The target is a nucleotidyltransferase domain protein from Methanomassiliicoccaceae.

Target sequence: MPSAKKKIYSIGELKEIVAPVAERYGVAKVYLFGSVARGDYDENSDYDFCIEPGRIQDLLALSGFFQDLRYAVGREIDLVDTKSLKPDFLNAVLSEGVIVYEE

Starting nanobody, numbered sequentially along the chain: QVQLQESGGGLVQAGGSLRLSCAASGQISSSGTMGWFRQAPGKEREFVALISLYYGFTYYADSVQGRFTISRDNAETTVYLQMNSLKPEDTAVYYCAAKGLGISTRAGRYQYWGQGTQVTVSS

Predicted starting complex, target first:
Amino acid sequence: MPSAKKKIYSIGELKEIVAPVAERYGVAKVYLFGSVARGDYDENSDYDFCIEPGRIQDLLALSGFFQDLRYAVGREIDLVDTKSLKPDFLNAVLSEGVIVYEE
Amino acid sequence: QVQLQESGGGLVQAGGSLRLSCAASGQISSSGTMGWFRQAPGKEREFVALISLYYGFTYYADSVQGRFTISRDNAETTVYLQMNSLKPEDTAVYYCAAKGLGISTRAGRYQYWGQGTQVTVSS
């Protein structure tokens, strides 16, 4: 439900935008992966984020984080967390991903 | 090779209720998500609701929040959409969808789709 499309932010801009949202929810770490992290995105791309949840311990908090992050970055996102990932995909995120927030 | 089949659509008066079902055959990763989208004539397919398979996390479009409930039968591979307080604006073909990884409200991120079931809400 983010409003009209916003430009794809640089990594440095994303770090600044993501930090207050991640801090509010107590997230331990946020990785950016996928096309934006690789630099092969276009104007219709979504951000792909993977999180280490940190202090997020319930579904209400996860829902609030998902919604607030979507609004903060002004675009649709795909969100995964490290607890739900199989080892092969987790390793891919860790090798390809760019850390945009760490507590 | 996931196949999705919707059921439960039909004609209902405004203020009424319907329950949609989506039966999944094949393997959807526990890291994935199932959801419902809808498309009214002349409009784009829009997000309605999702449920993540690992946590059971649910998320709803604003237009249906408080009226629709998505749920899953853990003993079966079936997802339900309970639709209460239906309005004429809810008239659409409803599609069940599944994705193998993560949570998204964007239809283009879902790999598997059912054929759709018509819901018509008369005023």

All structures and changes in binding described here are computational predictions, and none has been measured.

The CDR3 substitution p.Arg106Thr ranks far better than the starting design. Arg106 forms a salt bridge with target Asp46 and rests against Glu76, whereas threonine hydrogen-bonds to Asp46 and stays in contact with it. Binder Arg109 gains a hydrogen bond to the Asp46 backbone, and binder Tyr54 now touches target Lys83 and bonds to its backbone. The shorter side chain may let the nanobody settle more closely. This mutant becomes the parent sequence.

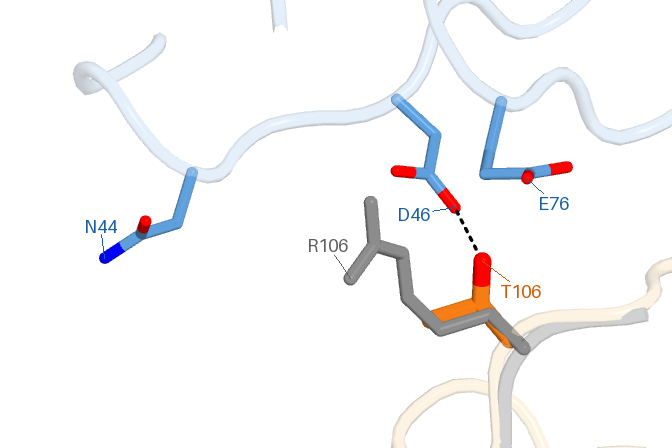
p.Arg106Thr near target Asn44, Asp46 and Glu76, with the old side chain gray, the new one orange and target residues blue. In every panel, a dashed line is a polar contact in that particular model; the text follows the consensus of the predictions, so the two can differ.

Also in CDR3, p.Lys99Glu is predicted to be highly damaging. Lys99 forms a salt bridge with target Asp78, and the mutant has no reliable modelled pose. Glutamate would put a negative charge opposite that aspartate, probably turning attraction into repulsion. The parent sequence is kept.

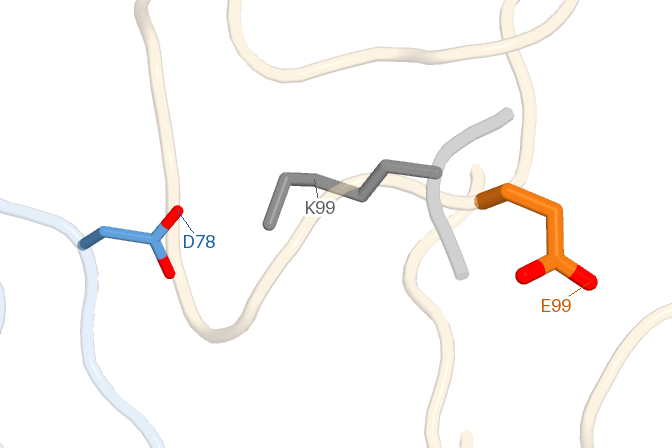
p.Lys99Glu near target Asp78, with the mutant laid onto the parent's pose.

The CDR2 pair p.Tyr54Phe and p.Phe57Asp ranks far worse and is dropped. Phe54 still touches target Ser84 but loses tyrosine's contact and backbone hydrogen bond with Lys83. Phe57 lies against the target helix at Leu62, Ser63 and Phe66, while Asp57 touches Leu59 and bonds to the Ser63 backbone. A carboxylate seems a poor match for this largely hydrophobic surface, although either substitution could be responsible.

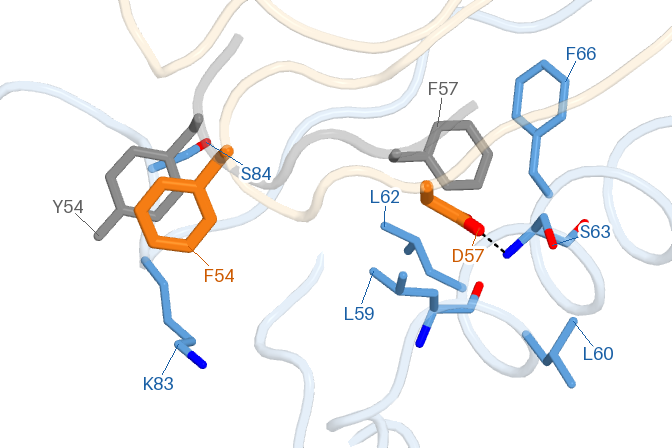
p.Tyr54Phe and p.Phe57Asp with target Leu59, Leu60, Leu62, Ser63, Phe66, Lys83 and Ser84.

On its own, p.Tyr54Val ranks far below the parent sequence. Tyrosine reaches the target loop at Lys83 and Ser84, but valine makes no lasting contact and is probably too short. Binder Arg109 also loses its bond to the target's Asp46 backbone. Tyr54 stays.

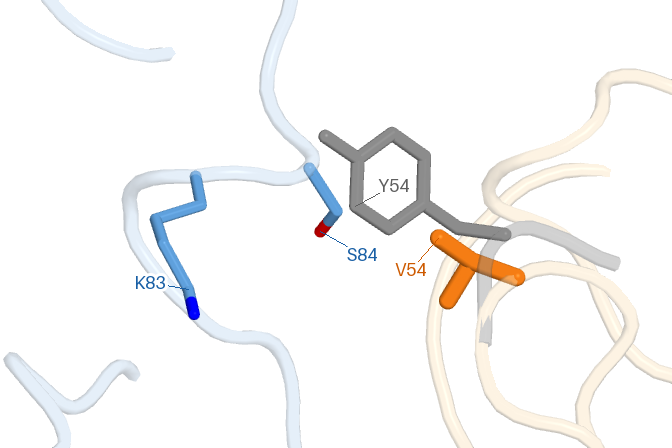
p.Tyr54Val beside target Lys83 and Ser84.

p.Lys99Asn is predicted to be severely damaging and is discarded. The neutral amide cannot reproduce lysine's salt bridge with target Asp78, and the complex cannot be modelled with confidence. Since asparagine fails as glutamate does, the loss of the long, positive side chain appears sufficient even without repulsion.

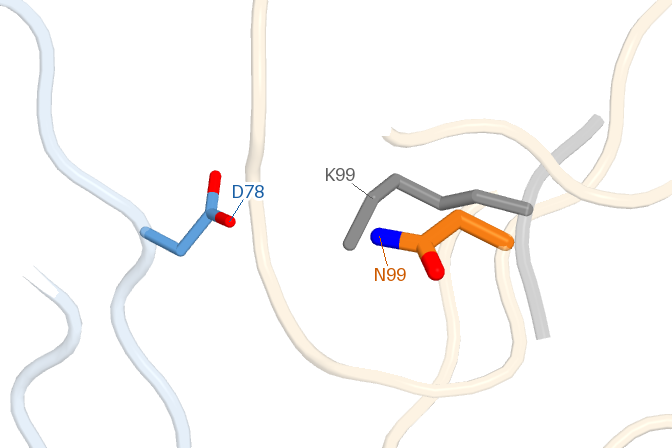
p.Lys99Asn beside target Asp78.

Combining p.Thr105Lys and p.Arg109Asn in CDR3 gives a mutant that ranks far worse, with no dependable pose. In the parent sequence, which is retained, Thr105 touches target Phe66 and hydrogen-bonds to Glu76, while Arg109 forms salt bridges with Asp46, Asp48 and Asp78. Removing the positive charge from that acidic cluster is a plausible cause, but the lysine's effect cannot be separated.

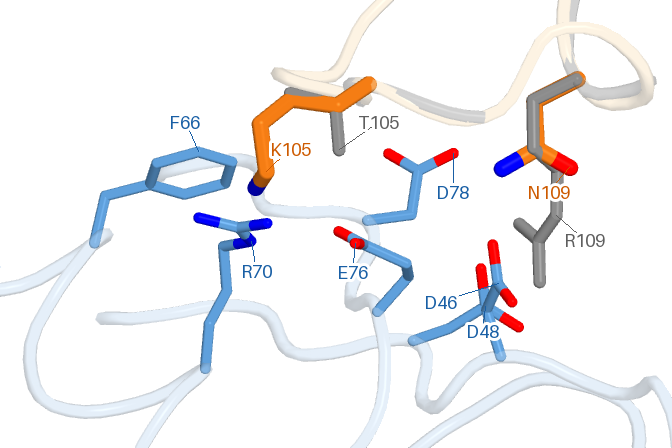
p.Thr105Lys and p.Arg109Asn laid onto the parent's pose, with target Asp46, Asp48, Phe66, Arg70, Glu76 and Asp78.

The CDR3 substitution p.Ile103Ser is predicted to be tolerated, ranking about level with the parent sequence. Serine gives up isoleucine's contact with target Phe66 but keeps the backbone-to-backbone hydrogen bond with Leu79, and its backbone also bonds to Asp78. Elsewhere, binder Thr58 gains a bond to target Ser63 and binder Tyr54 loses its bond to Lys83. The main chain may matter more here than hydrophobic bulk. The substitution is not carried forward.

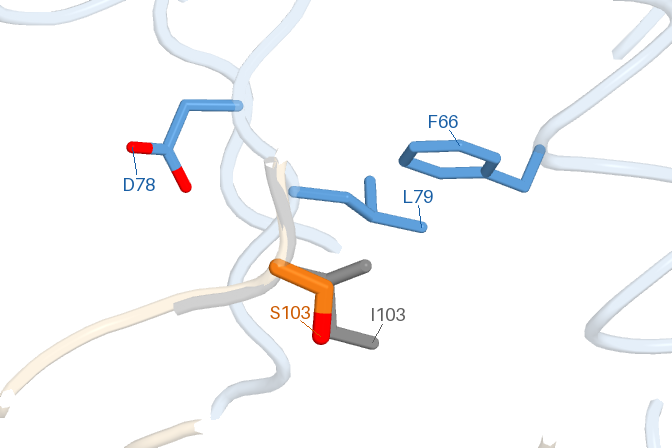
p.Ile103Ser with target Phe66, Asp78 and Leu79.

With p.Arg109Lys, the nanobody ranks far worse and its placement becomes uncertain. Arginine engages target Asp46, Asp48 and Asp78 and bonds to the Asp46 backbone. Lysine preserves the charge, so the site probably also needs the reach and broad hydrogen-bonding edge of the guanidinium group. Arg109 remains.

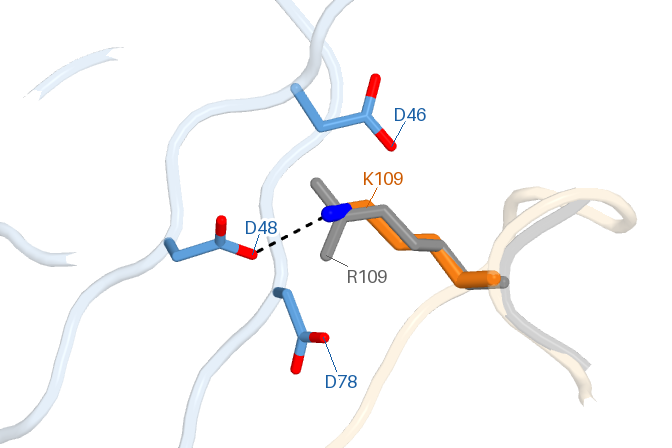
p.Arg109Lys facing target Asp46, Asp48 and Asp78.

p.Ser104Asn, in CDR3, is predicted to be strongly damaging and is not adopted. Ser104 sits against target Asp78, and no convincing pose emerges with asparagine. The larger side chain may crowd the loop where it meets the target strand, though no modelled contacts confirm this.

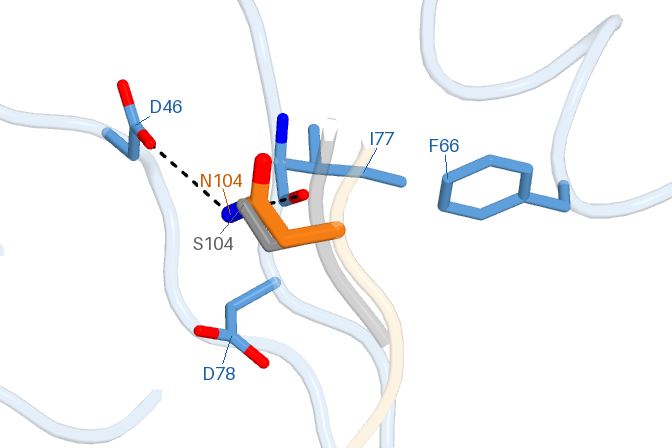
p.Ser104Asn with target Asp46, Phe66, Ile77 and Asp78.

In CDR2, p.Tyr55Glu ranks worse than the parent sequence. Tyr55 touches target Leu59 and Asp81 and hydrogen-bonds to the latter. Glutamate keeps the Leu59 contact but replaces a hydrogen-bond donor with a negative charge close to Asp81, which likely explains the decline. It is set aside.

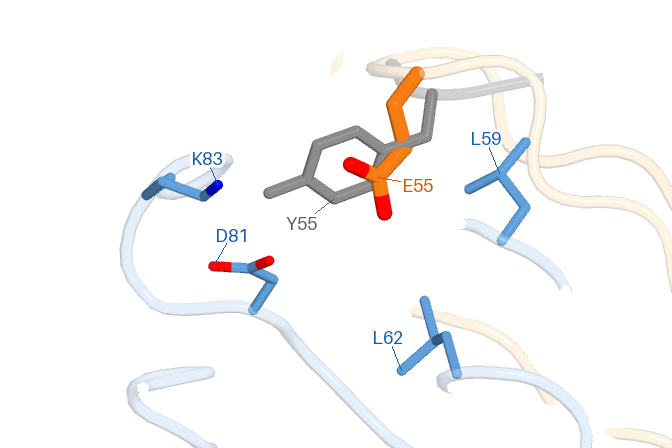
p.Tyr55Glu with target Leu59, Leu62, Asp81 and Lys83.

Together, p.Phe57Tyr and p.Ile103Leu rank far worse, and neither is kept. Both original residues touch target Phe66, with Phe57 also covering Leu62 and Ser63 and Ile103 pairing with the Leu79 backbone. The mutant yields no trustworthy pose. An added hydroxyl or shifted branching could disturb a close fit, but the contacts do not reveal which matters.

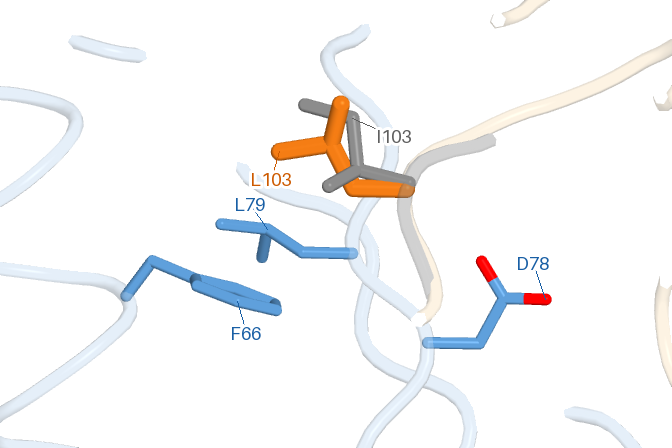
p.Ile103Leu with target Phe66, Asp78 and Leu79.

p.Arg109His is predicted to be very damaging, and the model cannot place the mutant reliably. Histidine is shorter than arginine and mostly uncharged at neutral pH, so it is unlikely to maintain the salt bridges with target Asp46, Asp48 and Asp78. The parent sequence is unchanged.

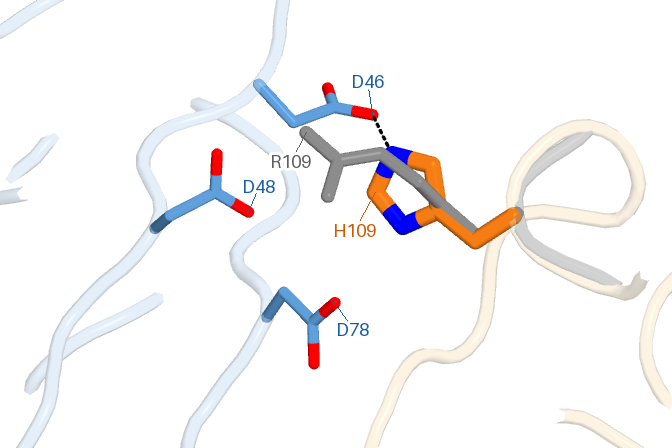
p.Arg109His facing target Asp46, Asp48 and Asp78.

The CDR3 substitution p.Leu101His is predicted to be advantageous. Leucine touches target Val80 and Phe89, whereas histidine touches only Phe89. The imidazole might interact favorably with that aromatic ring, but the contacts alone do not explain the gain. His101 joins Thr106 in the parent sequence.

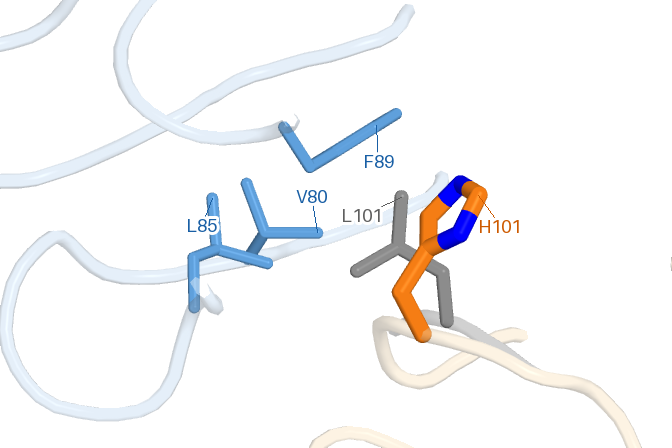
p.Leu101His with target Val80, Leu85 and Phe89.

A mutant carrying p.Tyr54Arg and p.Ser104Thr ranks far below this new parent sequence. Arg54 keeps tyrosine's contact with target Ser84 but loses Lys83, whose charge may repel it. Thr104 still touches target Asp78 and adds a bond to the Ile77 backbone. Meanwhile, binder Arg109 loses its salt bridge and backbone bond with target Asp46, and binder Ile103 no longer packs against Leu79. The extra methyl group may displace CDR3, but neither substitution is isolated, and both are dropped.

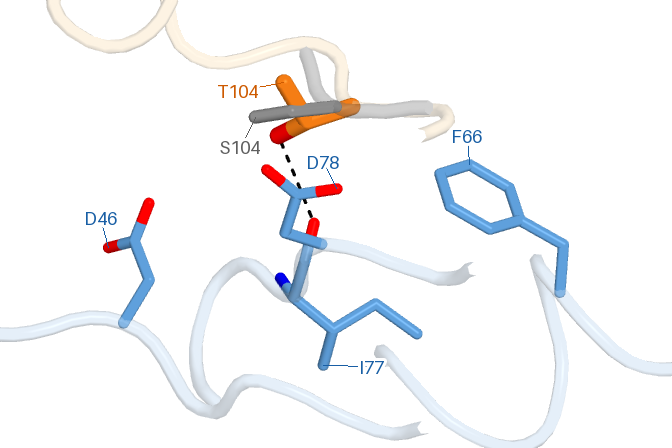
p.Ser104Thr with target Asp46, Phe66, Ile77 and Asp78.

p.Arg109Trp ranks far worse, leaving no credible pose. A bulky, neutral indole cannot form arginine's salt bridges with target Asp46, Asp48 and Asp78. As with lysine and histidine, the result suggests that both charge and shape matter here, and arginine is retained.

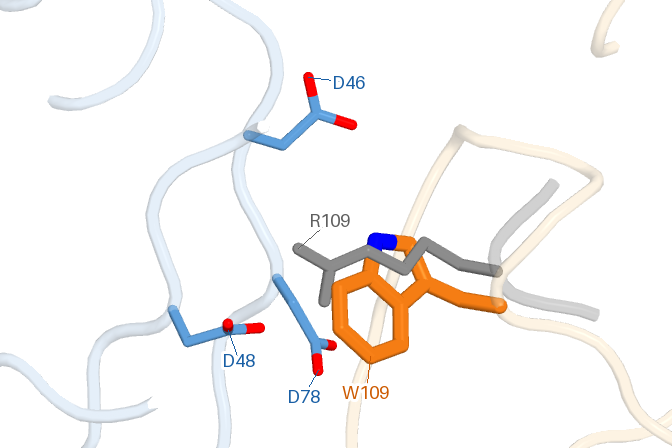
p.Arg109Trp facing target Asp46, Asp48 and Asp78.

In CDR1, p.Ser29Glu is predicted to be tolerated, with essentially no change in rank. Serine only grazes target Lys86, while glutamate forms a salt bridge with it. Binder Ser31, however, trades its hydrogen bond to the target's Ser84 backbone for simple contact. That loss may offset the new ion pair, or the pair may be too exposed to add much. Ser29 stays.

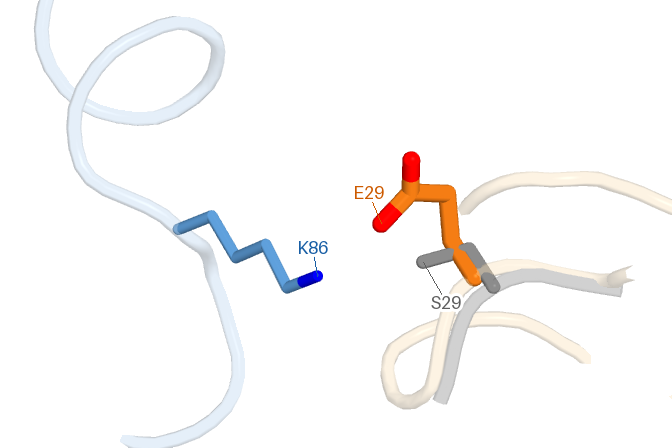
p.Ser29Glu beside target Lys86.

p.Tyr55Phe ranks much worse and is rejected. The ring still touches target Asp81 but has no hydroxyl to bond with it. Hydrogen bonds from binder Ser31 to the target's Ser84 backbone and from binder Tyr59 to target Gln67 also disappear. Taken with the glutamate mutant, this suggests that position 55 needs a donor for Asp81.

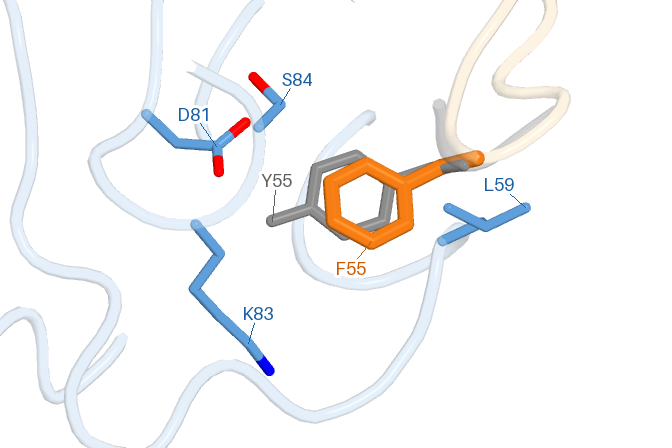
p.Tyr55Phe with target Leu59, Asp81, Lys83 and Ser84.

The pair p.Tyr55Trp and p.Thr105Ile ranks better and is adopted. Tryptophan keeps the contact and hydrogen bond with target Asp81, presumably through its indole NH, and extends to Leu59, Leu62 and Lys83. Ile105 loses threonine's hydrogen bond to target Glu76 but rests against both Glu76 and Phe66. Binder Ser31 gains a bond to the target's Lys86 backbone, while binder Ile103 loses its packing against Leu79. Broader nonpolar contact with a preserved donor could explain the gain, though neither substitution can be credited alone.

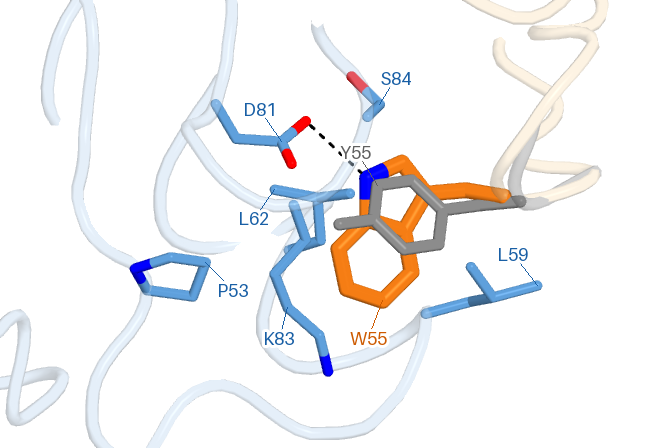
p.Tyr55Trp with target Pro53, Leu59, Leu62, Asp81, Lys83 and Ser84.

The best design overall carries p.Tyr55Trp, p.Leu101His, p.Thr105Ile and p.Arg106Thr. It ranks far better than the starting nanobody, and its interface is predicted with confidence.

Final sequence: QVQLQESGGGLVQAGGSLRLSCAASGQISSSGTMGWFRQAPGKEREFVALISLYWGFTYYADSVQGRFTISRDNAETTVYLQMNSLKPEDTAVYYCAAKGHGISITAGRYQYWGQGTQVTVSS

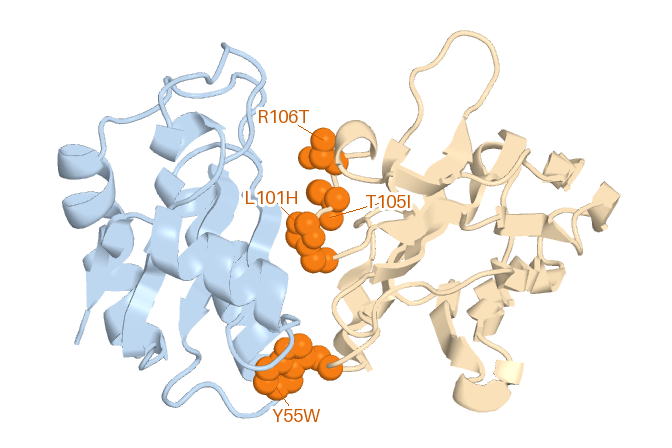
The final complex, with the target pale blue, the nanobody pale orange and side chains that differ from the start as orange spheres.

The predictions favor a binder that meets the target's acidic patch with specific positive residues: Arg109 facing Asp46, Asp48 and Asp78, and Lys99 facing Asp78. Between them in CDR3, the preferred residues are small Ser104 against target Asp78, Thr106 bonding to Asp46, and His101 against Phe89. Binder position 103 pairs with the target's Leu79 backbone and accepts isoleucine or serine, while Ile105 covers target Phe66 and Glu76 in the best design.

In CDR2, the predictions favor aromatic side chains: Tyr54 against target Lys83 and Ser84, Phe57 against the helix at Leu62 and Ser63, and a ring at position 55 that can donate a hydrogen bond to Asp81. Binder Tyr59 contacts target Phe66, Gln67 and Arg70, and binder Ser31 bonds to the backbone at Ser84 and Lys86, though neither is tested by substitution.

The changes to avoid, on these predictions, are replacing binder Arg109 (even with lysine), removing the charge at 99, enlarging 104, shrinking 54, losing the donor at 55, and placing acidic side chains opposite target Asp78 or Asp81.